A nanobody against benzoate–CoA ligase

The target was a bacterial benzoate–CoA ligase, possibly a single domain of it: MTGDRAVRDADNYYWFQGRNDDIIISSGYTIGPFEVEDALTHHQAVKEVAVVASPDEIRGTVVKAFIVLKDGFTASNELVRELQTFTKDRTAPYKYPRRIEFVATLPKTDSGKIRRVELRNQEFERKNK

The starting nanobody, numbered sequentially like the target: QVQLQESGGGLVQPGGSLRLSCAASGSTSSIDMMGWYRQPPGKQREWVATILFKGGAQYADSVKGRFAISRDNAKNTVYLQMNDLKPEDTAVYYCNADDFPEDSWGQGTQVTVSS

The two are predicted to dock like this:
Amino acid sequence: MTGDRAVRDADNYYWFQGRNDDIIISSGYTIGPFEVEDALTHHQAVKEVAVVASPDEIRGTVVKAFIVLKDGFTASNELVRELQTFTKDRTAPYKYPRRIEFVATLPKTDSGKIRRVELRNQEFERKNK
Amino acid sequence: QVQLQESGGGLVQPGGSLRLSCAASGSTSSIDMMGWYRQPPGKQREWVATILFKGGAQYADSVKGRFAISRDNAKNTVYLQMNDLKPEDTAVYYCNADDFPEDSWGQGTQVTVSS
């Protein structure tokens, strides 16, 4: 369950493979952003996704997804609800993104990796004001 | 819509016990998770305990071992058994239900721990 296991099982493997500052704690539940991102990528509207902690006065933090939509899909409250339902059904009641923001692009490194720390830092700056 | 009604608050001496209840009514079939939050005097609301409809409970570190959350699914009621109460447990306690896509909250019940 711990250490350098290569088998993908339960959240414990995901914990080992992720960074500590990427982990989301919401209402006492530990949530790995990769599991939520993976679920969202299965939705036909989603081109790219990044999941981060978003500050919440009551829950401490909540799950937030930044989503780039595929061509032919338009941002709407109905689509937000659809994506939330889709994620909840594929994961768990506490793991769905309570907040969704549609964006044109995601910040990336030169090697093409999403800069989740940048998104999270922006989110904490916006919510703490 | 889900309506939540808390009860069981009151004045108790340090070391004492109280049991809070939260009855859910209305469109309760969408509730997967319920919990307790509290707002101490002059402070922000903080999480206390959560229970899943199909699973276990989680607790804030400050109440582990002293508080126990439980659920009666037949009555759509959640309980918070609070033992070994301390002055810092003084707060308004709010029941929460995650009734996707929004949360439902009760009006709160006051718990005061004082000699």

Every structure and outcome here is a computational prediction, not a laboratory measurement.

Upon F53R, A57T, P101G and D103E, the complex was predicted to form far less readily than with the starting template. In the binder's CDR3, Pro101 had rested against the target's Arg81, and Asp103 had formed salt bridges with its Arg59 and Arg98. The CDR2 residues Phe53 and Ala57 had made no lasting contact. Glycine may have loosened CDR3, but the mutant had no reliable docked structure to inspect.

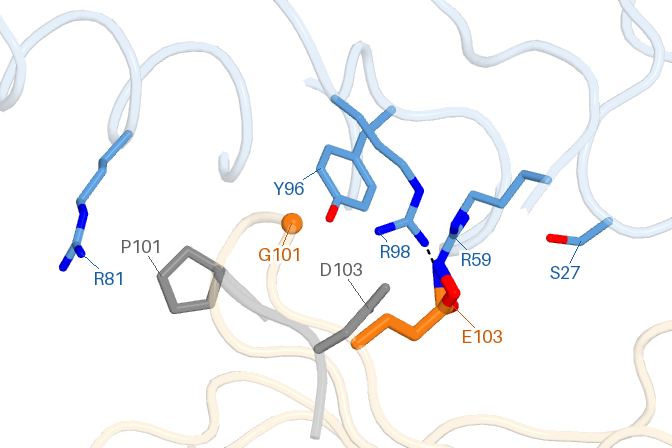
D103E and P101G near the target's Arg59, Arg81 and Arg98, with old side chains gray, new ones orange and target residues blue. Dashes in these pictures mark polar contacts in a single prediction; the text counts only contacts that most of the models share.

With T50S, L52I, F100N and D103N, predicted affinity fell sharply, and the binder could not be placed with certainty. Its Thr50 and Leu52 in CDR2 had touched the target's Tyr29, while Phe100 in CDR3 had covered the target's Gln84, Thr85, Lys88 and Tyr96. The asparagines removed both that hydrophobic ring and the charge at 103, either of which could have been costly.

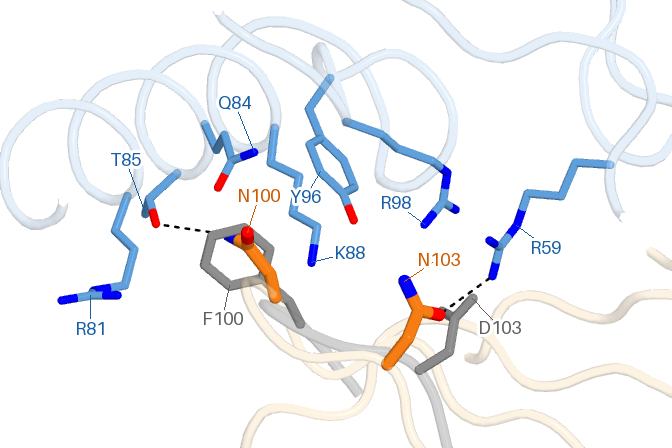
F100N and D103N near the target's Arg59, Lys88, Tyr96 and Arg98.

The mutant carrying P101W and D103Q was a much weaker predicted binder, with no dependable binding geometry. Glutamine can hydrogen bond but cannot balance the charge of the target's arginines, and tryptophan put a bulky ring where a compact proline had met the target's Arg81. Their effects could not be separated.

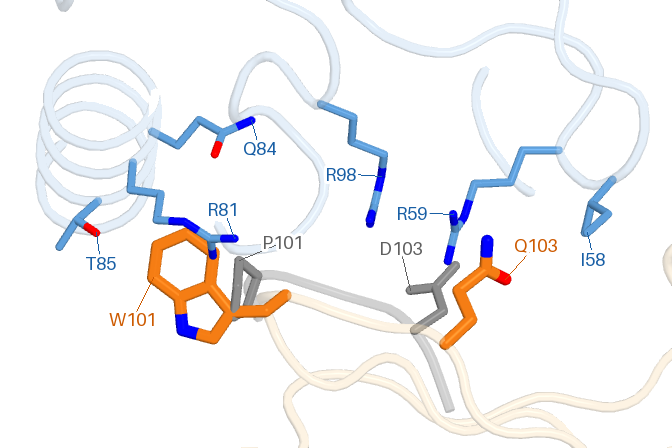
P101W and D103Q near the target's Arg59, Arg81 and Arg98.

The D32E, G56R, F100L and P101L mutant was expected to lose affinity. Glu32 in CDR1 kept the salt bridge to the target's Lys88, and Arg56 in CDR2 only grazed its Tyr29. Both leucines made backbone hydrogen bonds to the target's Arg81, but Leu100 no longer lay against Gln84 and Thr85. Poorer coverage of that helix may have outweighed the new bonds.

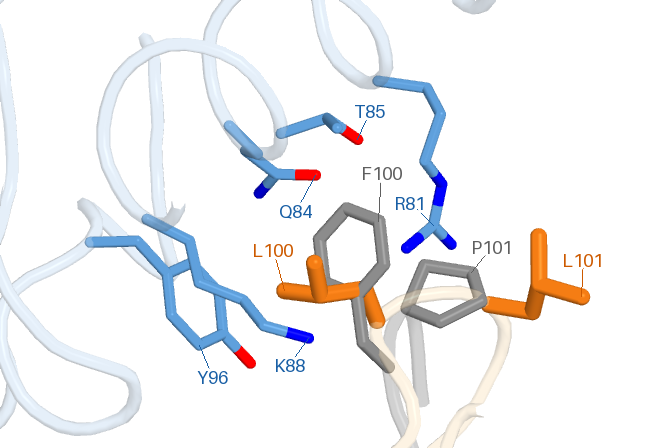
F100L and P101L near the target's Arg81, Gln84, Thr85 and Lys88.

Upon D98L and P101W, the modelled complex formed far less readily and its arrangement became uncertain. The binder's Asp98, in CDR3, had hydrogen bonded to the target's Tyr96 and paired with its Arg98. Leucine could do neither, although the tryptophan at 101, present in an earlier loss, was also a suspect.

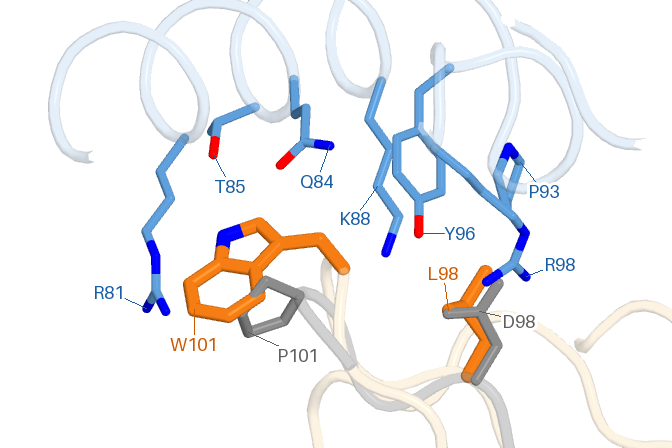
D98L and P101W near the target's Arg81, Tyr96 and Arg98.

With S30T and D103R, computed affinity fell, and no trustworthy placement emerged. Ser30 in CDR1 had only brushed the target's Lys88. Charge reversal at 103 seemed the likelier cause, since it set a positive side chain where an acid had bridged two target arginines.

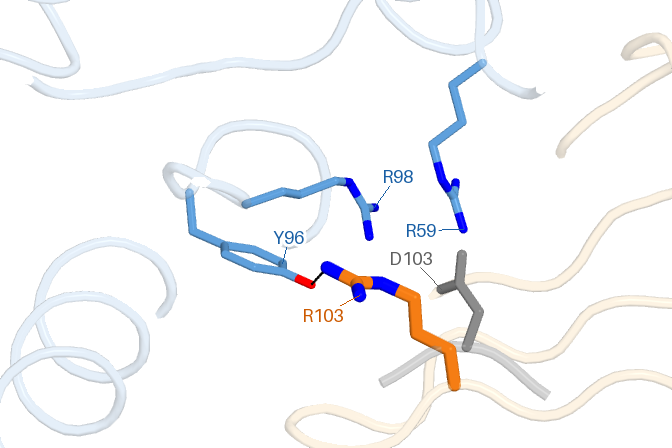
D103R near the target's Arg59, Tyr96 and Arg98.

The mutant with F100I and E102D, both in CDR3, was a stronger predicted binder and became the template. Ile100 kept contact with the target's Gln84, Thr85 and Tyr96, exchanging Lys88 for Arg81, while neither acid at 102 made a persistent contact. The binder's Asp98 gained a salt bridge to the target's Lys88 and its Met33 reached Pro93, although its Asn96 lost a hydrogen bond to Arg59. The smaller, branched isoleucine may have let the loop settle better, but neither change was tested alone.

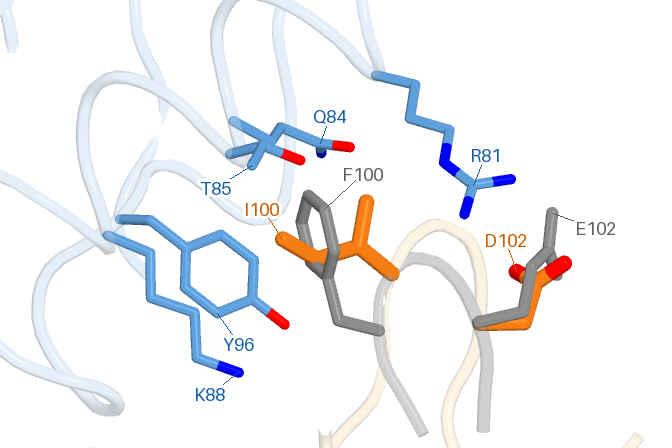
F100I and E102D near the target's Arg81, Gln84, Thr85 and Tyr96.

The D98G and D103T mutant was predicted to lose affinity relative to this new template. Gly98 only skimmed the target's Lys88, Tyr96 and Arg98, and Thr103 made no sustained contact. The binder's Asn96 regained its hydrogen bond, which apparently could not make up for removing both acids from this positive patch.

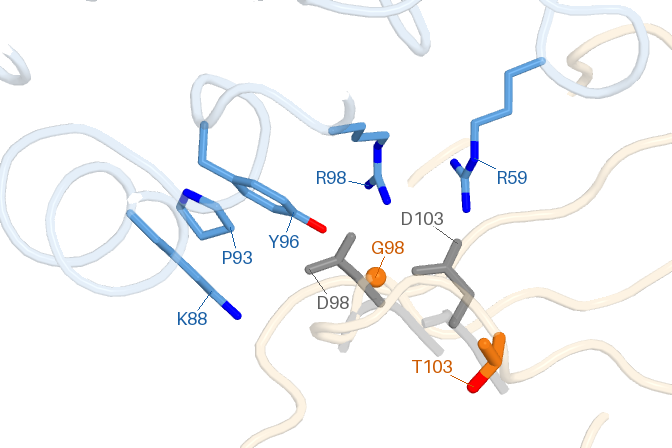
D98G and D103T near the target's Arg59, Lys88, Tyr96 and Arg98.

Upon L52V and D98G, the complex was predicted to form about as readily, and the template was kept. Val52 touched the target's Tyr29, Pro93 and Tyr94 as leucine had. Gly98 lost the aspartate's contacts, but new backbone hydrogen bonds, from the binder's Gly56 to Tyr29 and its Asp99 to Tyr96, may have compensated. Asp98 was therefore dispensable here, which pointed to position 103 in the previous loss.

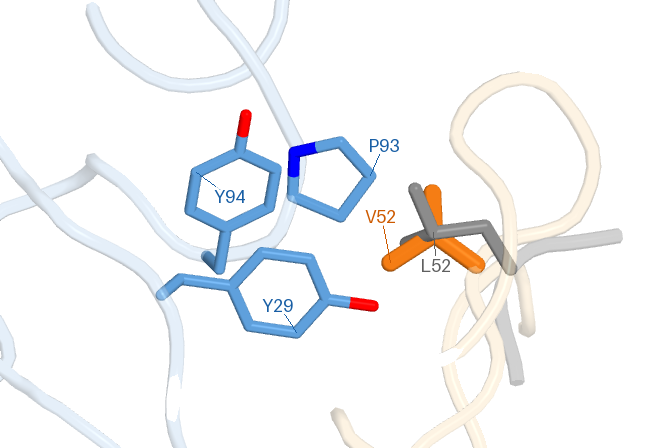
L52V near the target's Tyr29, Pro93 and Tyr94.

With I31P, L52P, A57E and D103E, predicted affinity rose, and all four changes entered the template. Glu103 preserved the salt bridges to the target's Arg59 and Arg98, so this change, also in the first mutant, was not harmful in every setting. Pro31 in CDR1 made no lasting contact, and Pro52 and Glu57 only grazed the target's Tyr29. The binder's Gly56 gained a backbone hydrogen bond to Tyr29, its Asp32 leaned on Lys88 and its Tyr37 on Arg59, while its Asp98 let go of Lys88 and Tyr96. The prolines may have stiffened their loops in a suitable shape.

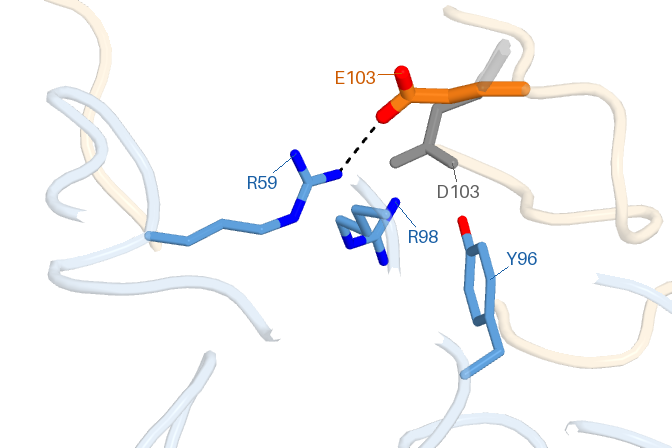
D103E near the target's Arg59, Tyr96 and Arg98.

The mutant combining M34F in CDR1 with T50S, F53R and Q58E in CDR2 was a stronger predicted binder and replaced the template. The binder's Ser50 and Glu58 still lay against the target's Tyr29, though Glu58 lost glutamine's contact with the target's Gly28. Positions 34 and 53 had no stable target contact before or after. These contacts did not explain the gain.

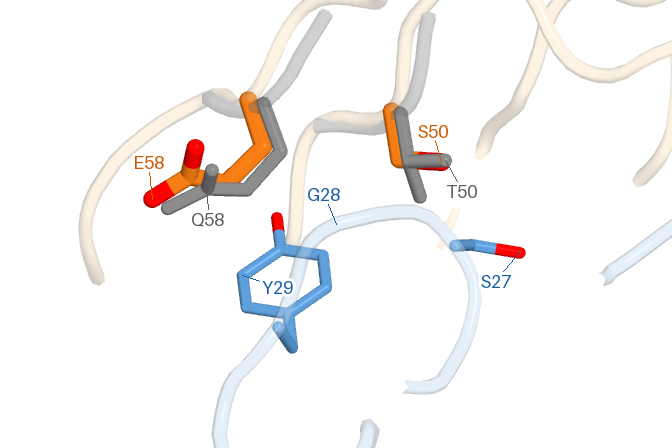
T50S and Q58E near the target's Ser27, Gly28 and Tyr29.

The S50R, G56T, P101A and E103Q mutant was expected to lose much of that affinity, and its docking was unresolved. Arginine may have crowded the target's Tyr29, and threonine may have disfavored the backbone shape that let Gly56 bond to it. In CDR3, the proline against the target's Arg81 and Gln84 was gone, as was the charge at 103.

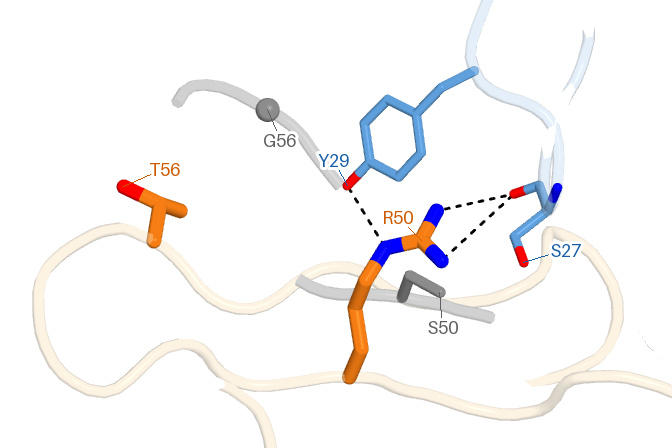
S50R and G56T near the target's Ser27 and Tyr29.

Upon S50T, P52D, D98G and I100P, the modelled complex formed far less readily, with no convincing orientation. Threonine at 50 and glycine at 98 had each been tolerated before, so suspicion fell on the others. Asp52 placed a charge by the target's Tyr29 and Pro93, while Pro100 constrained the backbone where isoleucine had covered the target's Gln84, Lys88, Pro93 and Tyr96.

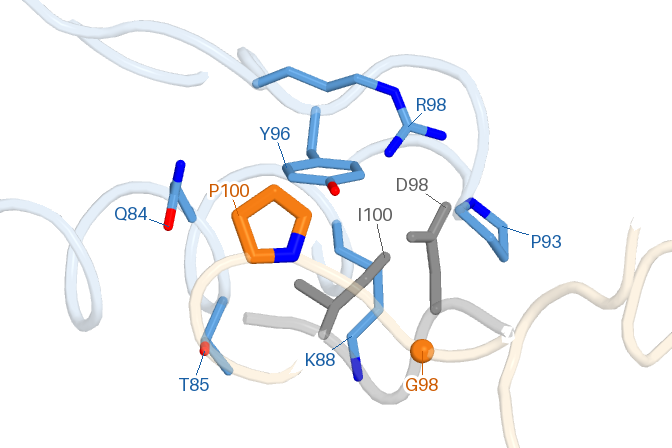
I100P and D98G, overlaid on the earlier design's pose, near the target's Gln84, Lys88, Tyr96 and Arg98.

With S50T, E58Y, D98E and P101F, computed affinity dropped steeply and the binding mode was unclear. The binder's Glu98 kept its charge but lengthened the side chain that had paired with the target's Arg98. The new rings at 58 and 101 may have been too bulky beside the target's Tyr29 and Arg81, respectively.

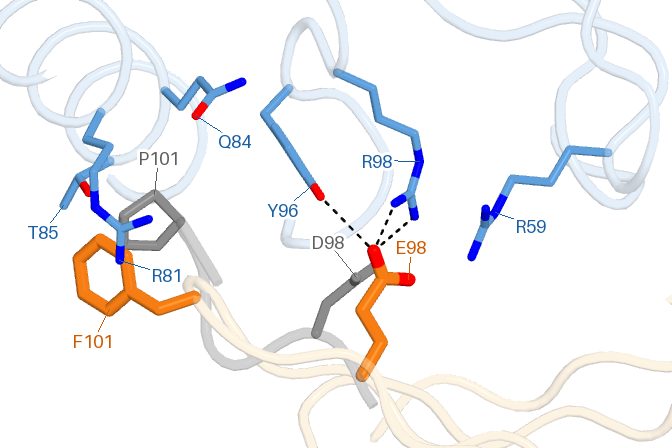
D98E and P101F near the target's Arg81, Gln84, Tyr96 and Arg98.

The mutant bearing D32T, P52A, D102T and E103I was a far weaker predicted binder and could not be reliably positioned. In the template, the binder's Asp32 paired with the target's Lys88, its Asp102 by now with Arg81, and its Glu103 with Arg59 and Arg98. Removing these acids probably mattered more than replacing the lightly touching Pro52.

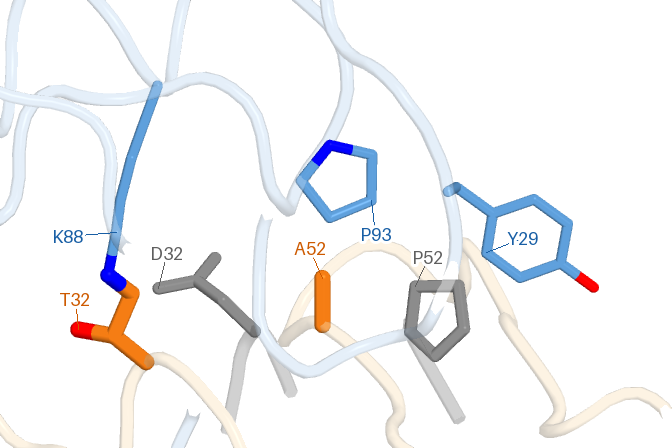
D32T and P52A near the target's Tyr29, Lys88 and Pro93.

The P52Y and N96W mutant was predicted to lose a great deal of affinity, and no credible complex emerged. The binder's Pro52 had only brushed the target's Tyr29 and Pro93, and its Asn96 in CDR3 had just reached Arg59. Light contact need not mean spare room, and either large ring may have obstructed docking.

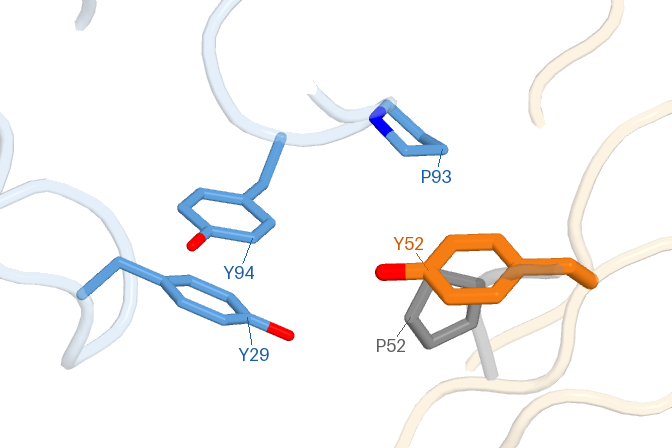
P52Y near the target's Tyr29, Pro93 and Tyr94.

The best design was the template that accumulated F100I and E102D, then I31P, L52P, A57E and D103E, then M34F, T50S, F53R and Q58E. It had a confidently modelled interface and was predicted to bind far better than the start.

Its sequence was: QVQLQESGGGLVQPGGSLRLSCAASGSTSSPDMFGWYRQPPGKQREWVASIPRKGGEEYADSVKGRFAISRDNAKNTVYLQMNDLKPEDTAVYYCNADDIPDESWGQGTQVTVSS

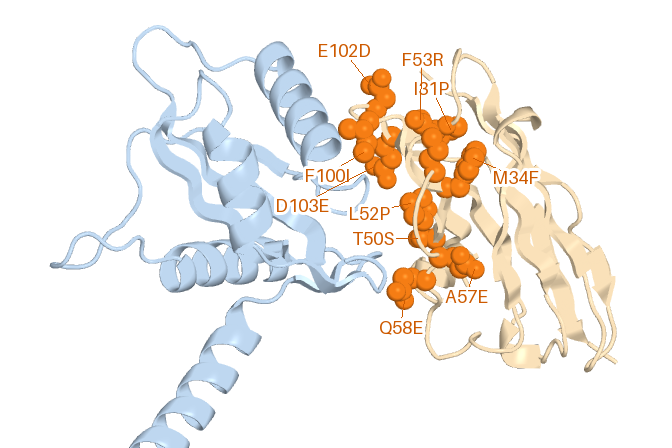
The whole final complex, with the target pale blue, the binder pale orange and side chains differing from the start as orange spheres.

For this target, the predictions favored acids facing its basic residues: binder position 103 against Arg59 and Arg98, 32 against Lys88, 102 against Arg81 and, less critically, 98 against Arg98. They favored isoleucine at 100 and proline at 101 along the target's helix, and small residues at 50, 52 and 56 around its Tyr29. The binder's Met33 lay against Tyr29, Pro93 and Tyr94, and its framework residues Tyr37, Arg45, Trp47 and Trp105 met the target's loops at Ser27, Gly28, Ile58 and Arg59, though none of these binder residues was varied.

The predictions disfavored removing or reversing the charge at 103, replacing Pro101, putting asparagine or proline at 100, and adding bulk at 50, 52 or 96. Because every mutant combined changes, these preferences remain inferences from patterns across mutants.